# Mutating a nanobody against a Ferrimonas DUF2057 protein

The target is a DUF2057 domain-containing protein from Ferrimonas, possibly just one domain of it.

Target sequence: MKTLFSAMIIATSAFSASAATLSLPSSVWATSLNGEPVSPFASELPIGNGTQVVELRYSELLQLNPEDHEMVTSAPLYLSFNEDGSEQYQLLLPDLEDEQAVRQFAAKPRFTLRSEHGTLTSSQLGLSDMLVAFARMQAQHH

Starting nanobody, numbered sequentially along the chain: QVQLQESGGGLVQPGGSLRLSCAASGTIYSLLFMGWYRQAPGKERELVASIMPRGKTKYAESVEGRFTISRDNVKNTLYLQMNSLKPEDTAMYYCRDFRYKSWGQGTQVTVSS

Computed backbone of the complex, before any changes:
């Protein structure tokens, strides 16, 4: 951070460089970024340096008949990746053309992450897998 | 739990416009998964428009191009802008949070010459 601390607090994307962003598909929304809450309405997330961790959900409204609809929402998914110096990242969905595809995807979401350099490697873990990964990391510090 | 209050209905001539509002009660609430339904006399309730957290909208074919769903996340208010109204749009209009089963009291829209 610059020495000025000129109260470029959080509004402070610190005018030092253009911030990188991650764009989300319309049926995907985020609840946290790097452990901090974010607005579920945000269409883009600011991407910082190093490893990024985004908590995501997928939601779709299924029409069962004209009067009857069901909201299908995934459990939280933790997407983790190392930024590659790109200014723009994009999260992509596969084509989900029917109710069964939507339900199957929501049960175990899997996204493609792209940067300016092509498809970017990411870890995409549900809560239980995330907890196992965290426990494994803790054990390695013995 | 959330309570929803619709308003903005009324009597309007064909070709006119109305803007419906749906206010959520409570101090902390986000209008994430919202929609407008309508029920005409003698008909079943039908979905008119829906909006998702990321702004994805869907409309019934009969209203597409004439109605616009939107929300103001600061005021926690959902809107339905209805333009080019037709007699066939006469109905009780309800807002709904798809996460819950509850319905509001509705607001009457009457399109008549």
């Amino acid at each position: 951070m610059k020495t000025l601390f000129s109260a470029m607090i959080i509004a402070t994307s610190a005018f030092s460089a253009s911030a990188a962003t991650l764009s989300l598909p319309s049926s995907v929304w985020a609840t946290s970024l790097n452990g901090e809450p974010v607005s579920p309405f945000a269409s883009e997330l600011p991407i910082g340096n190093g490893t990024q961790v985004v908590e995501l959900r997928y939601s779709e409204l299924l029409q069962l008949n004209p009067e009857d609809h069901e909201m299908v929402t995934s459990a939280p998914l933790y997407l983790s990746f190392n930024e590659d110096g790109s200014e723009q990242y994009q999260l992509l969905l596969p084509d989900l053309e029917d109710e069964q595809a939507v339900r199957q995807f929501a049960a175990k979401p899997r996204f493609t992450l792209r940067s300016e350099h092509g498809t970017l490697t990411s870890s995409q873990l549900g809560l239980s897998d995330m907890l196992v990964a965290f426990a494994r990391m803790q054990a390695q510090h013995h | 739990q959330v309570q929803l209050q619709e308003s903005g209905g009324g009597l309007v001539q064909p070709g006119g416009s109305l803007r419906l509002s749906c206010a959520a009660s409570g101090t902390i609430y986000s209008l994430l998964f919202m929609g407008w339904y309508r029920q005409a006399p003698g008909k079943e309730r039908e979905l008119v428009a829906s909006i998702m957290p990321r702004g994805k909208t869907k409309y019934a074919e009969s209203v597409e191009g004439r109605f616009t769903i939107s929300r103001d996340n600061v005021k926690n208010t959902l809107y339905l802008q209805m333009n080019s109204l037709k007699p066939e749009d006469t109905a009780m209009y309800y807002c709904r949070d798809f996460r819950y089963k509850s319905w509001g009291q509705g607001t009457q829209v009457t399109v008549s010459s």

All structures and outcomes here were computed rather than measured, so experiments could tell a different story.

## F33Y and P53Y

The starting nanobody served as the first reference. Its F33, in CDR1, lay against target W29, S59 and M71, while P53, in CDR2, also touched W29. Both became tyrosine.

The pair was predicted to be severely damaging, and the mutant had no reliable binding pose. Adding bulk on two sides of W29 may have crowded it.

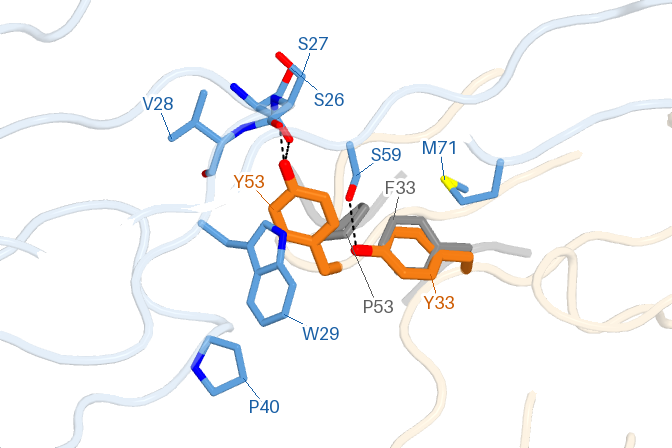
F33Y and P53Y near target W29, S59 and M71, with old side chains in gray, new ones in orange and target residues in blue. Each close-up shows one of several predicted models, with close polar atoms joined by dashes; the text goes by what most predictions agree on, which may be fewer bonds.

## L31V

Nanobody L31, in CDR1, only grazed target F41. Shortening it to valine was predicted to be tolerated, with no clear gain, so the reference stayed.

Valine brushed F41 just as lightly, and nanobody Y29 picked up a contact with target P40. Position 31 probably mattered little because it sat at the edge of the interface.

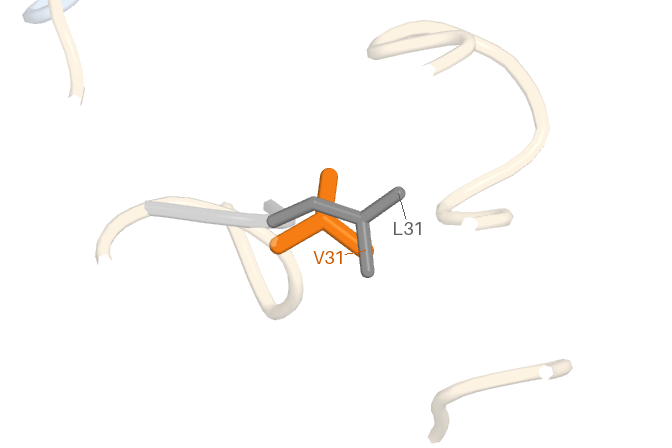
L31V, with no target residue close enough to be drawn.

## K56P and F98K

In CDR2, K56 touched target S26 and formed a salt bridge with E60. In CDR3, F98 rested on target L61 and M71.

Replacing them with proline and lysine was severely damaging in the prediction, leaving no dependable pose. Proline cannot form a salt bridge, and lysine is a poor partner for a greasy patch, so either could have been responsible.

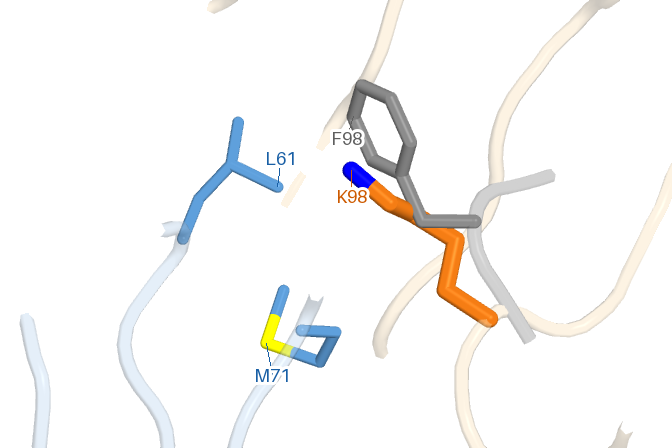
F98K beside target L61 and M71.

## L31I and R54H

This mutant paired isoleucine at the peripheral position 31 with histidine at 54. The original R54, in CDR2, hydrogen-bonded to the target backbone at L24, P25, V28 and A42, and packed against L24, S26 and S43.

The combination was predicted to be advantageous and became the reference. H54 lost the bond to L24 but kept the others and added packing against target W29, while I31 still only skimmed F41. A compact ring may have satisfied this backbone-lined site without burying arginine's charge, although R54H was never tested alone.

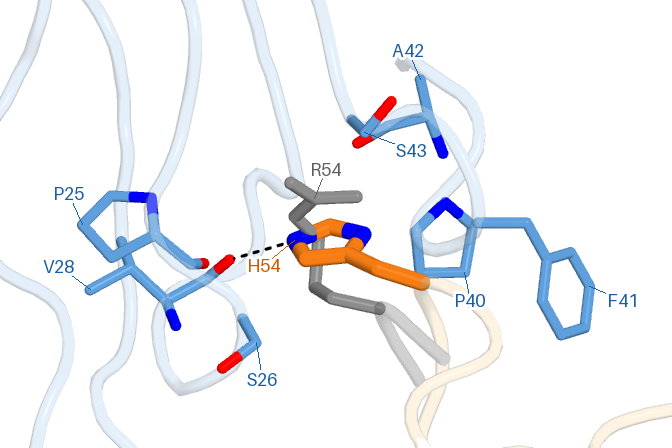
R54H among target P25, S26, V28, A42 and S43.

## I31P, F33L, R96P and F98G

These mutations affected I31 at the rim, F33 on target W29, S59 and M71, and F98 on L61 and M71. They also replaced R96, a CDR3 residue that formed a salt bridge with target D68.

Together they were predicted to be highly damaging, and no convincing complex emerged. Two aromatic rings and a salt bridge were gone, and the prolines may have distorted the loops, so no single cause stood out.

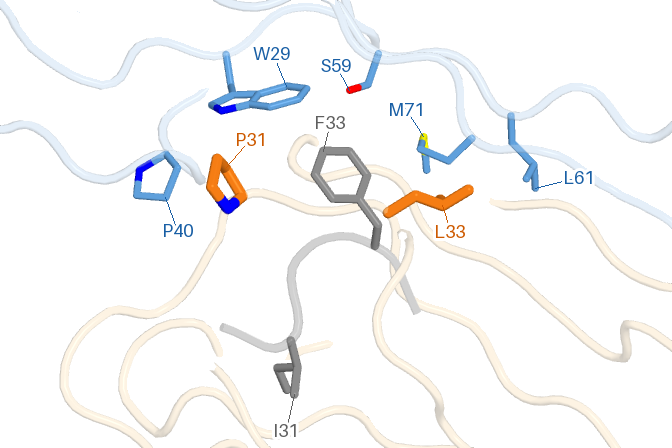
F33L and I31P near target W29, P40, S59 and M71.

## F33Y

Here the only change was a hydroxyl added to nanobody F33, the ring lying against target W29, S59 and M71. It was predicted to be damaging, and phenylalanine stayed.

Y33 retained the packing and even made hydrogen bonds to W29 and S59, so the contacts alone did not explain the loss. Perhaps those bonds failed to repay the cost of stripping water from the hydroxyl.

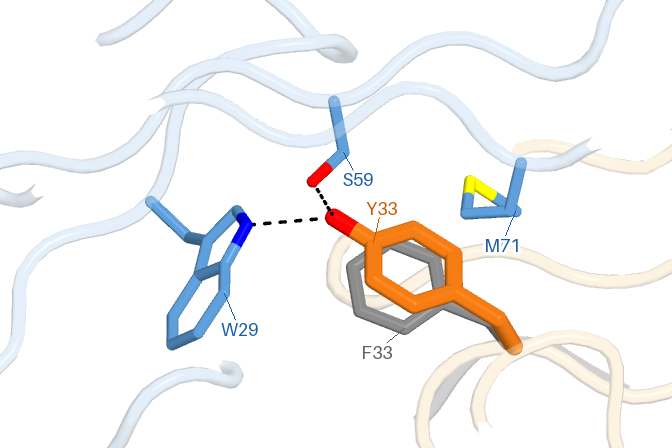
F33Y with target W29, S59 and M71.

## M52F

Nanobody M52, in CDR2, touched only target M71. Phenylalanine here was predicted to be strongly advantageous, and this mutant became the reference.

The ring reached target S27, E60 and L61 as well as M71, probably filling space that methionine had left open. Nearby, nanobody K56 gained a hydrogen bond to S27 and regained its salt bridge with E60. Framework R45 also met target E67, while H54 lost its bond to the A42 backbone.

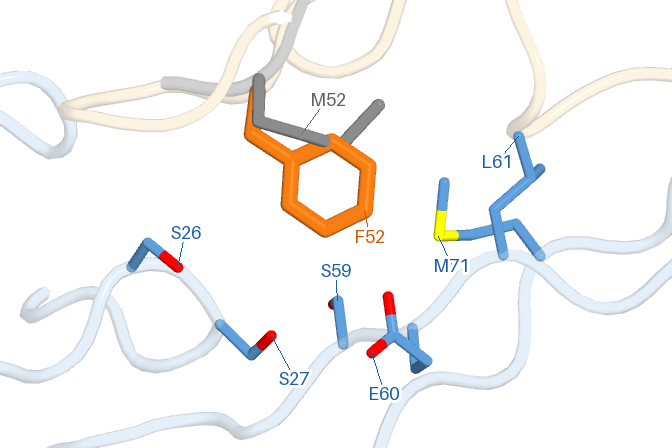
M52F near target S27, E60, L61 and M71.

## P53V

In this reference, nanobody P53 sat against target W29 and F41. The prediction for valine was that it would be tolerated, with little net change, and it was not adopted.

V53 kept both contacts and added P40, and H54 bonded to the target backbone at F41 and A42. However, F52 slipped away from S27 and E60, and H54 from L24. The gains and losses may have cancelled.

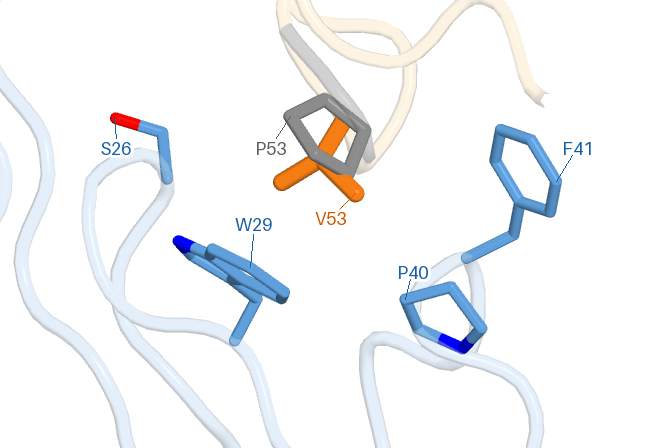
P53V beside target W29, P40 and F41.

## F33Y and R96H

The hydroxyl returned to F33, next to target W29, S59 and M71, while histidine replaced R96, the partner of target D68.

This pairing was predicted to be severely damaging, with no trustworthy pose. F33Y alone had done less harm in an earlier reference, suggesting that the shorter, mostly neutral histidine added to the damage by giving up the salt bridge.

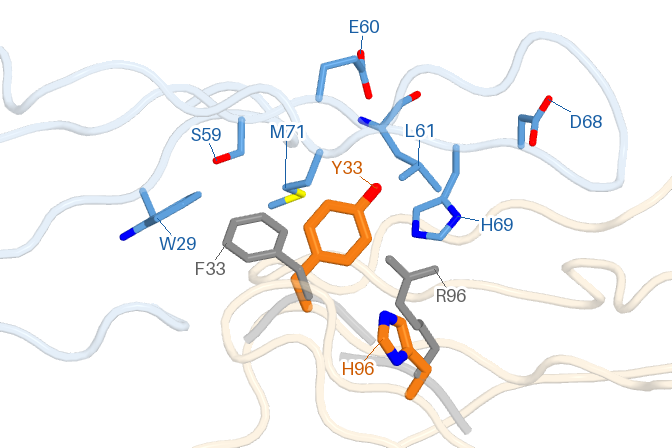
F33Y and R96H with target W29, S59, D68 and M71.

## L32A

Nanobody L32, in CDR1, nestled against target W29, P40 and F41. Trimming it to alanine was enough for a severely damaging prediction.

The mutant had no well-defined pose. A methyl group probably could not fill the space among those rings, making L32 a likely hydrophobic anchor, unlike its neighbor at 31.

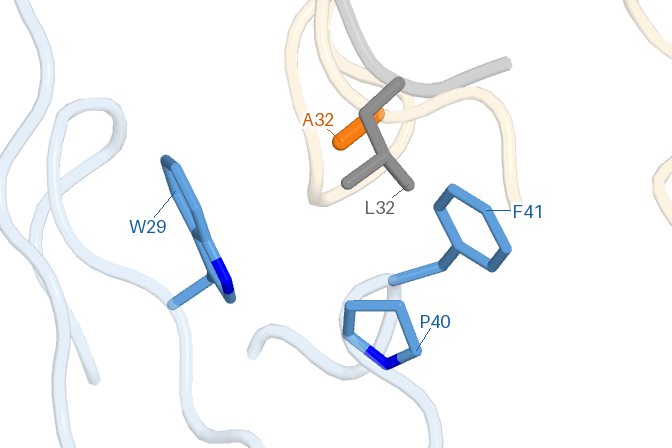
L32A with target W29, P40 and F41.

## I31F, L32K, F33L and H54Y

This mutant rewrote the CDR1 stretch facing target W29, P40, F41, S59 and M71. It also enlarged H54, which bonded to the target backbone at P25 and V28.

The set was predicted to be highly damaging and yielded no credible pose. Given the L32A result, a charge at 32 was a natural suspect, but the other mutations could have contributed.

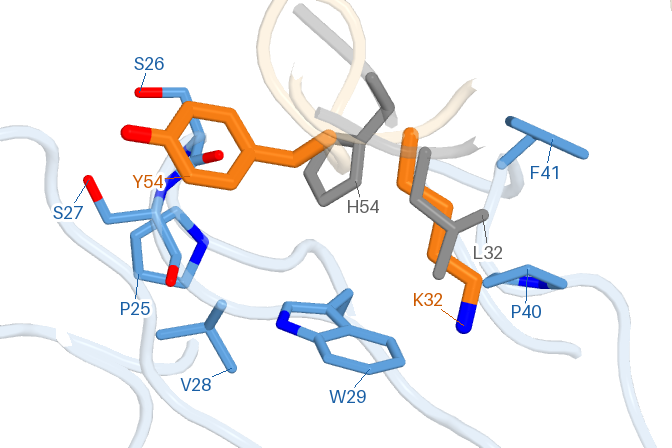
H54Y and L32K, overlaid on the reference pose, near target P25, V28, W29, P40 and F41.

## F52H and K56Q

Nanobody F52 spanned target S27, E60, L61 and M71, while K56 touched S26, bonded to S27 and paired with E60. Making the first polar and the second neutral was predicted to be severely damaging.

H52 made no stable target contact. Q56 packed against and hydrogen-bonded to S26, but could not replace the salt bridge. Losing hydrophobic packing and charge pairing together probably weakened this side of the modelled interface.

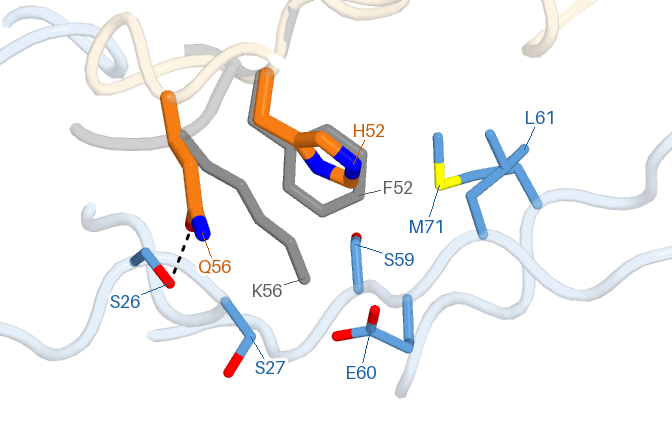
F52H and K56Q near target S26, S27, E60, L61 and M71.

## F33Y, P53W, H54M and R96L

Nanobody F33 and P53 flanked target W29, H54 bonded to the target backbone, and R96 paired with D68.

Changing them all was highly damaging by prediction, and no reliable pose remained. Besides carrying the unfavorable F33Y, the mutant may have suffered from tryptophan's bulk and from losing polar groups at 54 and 96.

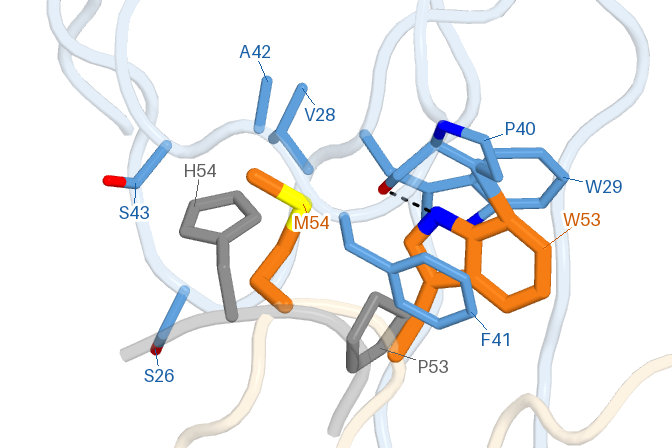
H54M and P53W near target S26, V28, W29 and F41.

## H54E and K56Q

These mutations shifted CDR2 toward negative charge, replacing H54, bonded to the target backbone at P25 and V28, and K56, paired with target E60.

The predicted effect was severely damaging, without a settled pose. Glutamate cannot normally donate hydrogen bonds to backbone carbonyls, which may have mattered, though K56Q clouded the attribution.

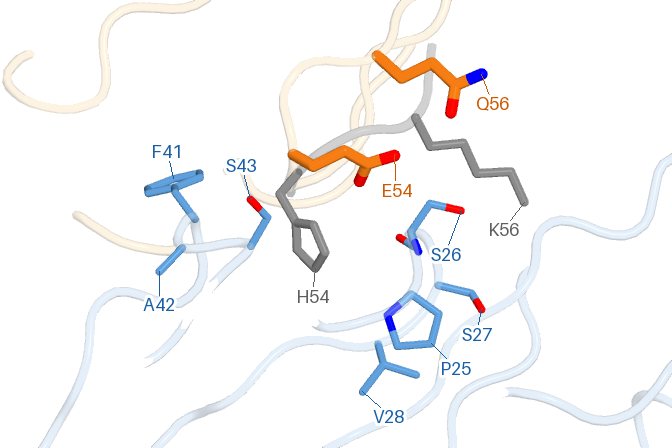
H54E and K56Q near target P25, S26, S27 and V28.

## I31L, F52M, P53V and R99L

Two mutations restored starting residues: leucine at 31, beside target F41, and methionine at 52, where phenylalanine had covered S27, E60, L61 and M71. Valine replaced P53 against W29 and F41, and leucine replaced CDR3's R99, which had no lasting target contact.

This mutant was predicted to be advantageous and became the reference. L99 packed against target W29 and T73, V53 kept proline's partners, and nanobody Y29 reached target T31. H54 gained a bond to the F41 backbone but lost packing on L24 and A42. L31 remained marginal, and M52 only brushed L61 and M71.

The new hydrophobic contact at 99 plausibly helped offset the loss of F52, but no mutant isolated it.

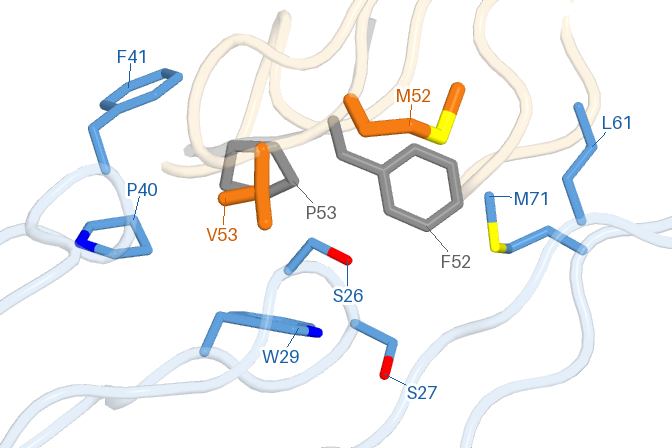
F52M and P53V near target S27, W29, F41, L61 and M71.

## What this target wants from a binder

That last mutant was the best overall, predicted to be far better than the start and with a confidently modelled interface. It differed by P53V, R54H and R99L.

Final nanobody: QVQLQESGGGLVQPGGSLRLSCAASGTIYSLLFMGWYRQAPGKERELVASIMVHGKTKYAESVEGRFTISRDNVKNTLYLQMNSLKPEDTAMYYCRDFLYKSWGQGTQVTVSS

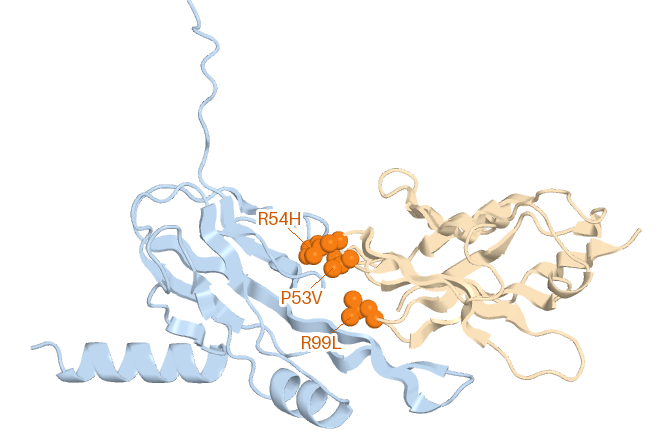
The whole final complex, with the target in pale blue, the nanobody in pale orange and side chains that differ from the start as orange spheres.

The predictions favored hydrophobic cover around target W29, P40 and F41, supplied by nanobody L32, F33, V53 and L99, with F33 and F98 covering the M71 and L61 patch. The clearest single-mutation evidence supported leucine over alanine at 32 and phenylalanine over tyrosine at 33. Phenylalanine at 52 helped greatly on its own, although the best design did without it. Position 31 accepted leucine, isoleucine or valine.

Around that core, the favored designs had histidine at 54 bonding to the target backbone and arginine at 96 pairing with D68. Framework Y37 and L47 met target H69, while R71 and N73 lay against F41; these went untested.

The predictions argued against shrinking L32 or adding a hydroxyl at 33. Less certainly, because the mutations came in groups, they disfavored charges at 32 and 98, large aromatics at 53, an acid at 54, and removing the positive charge at 56 or 96.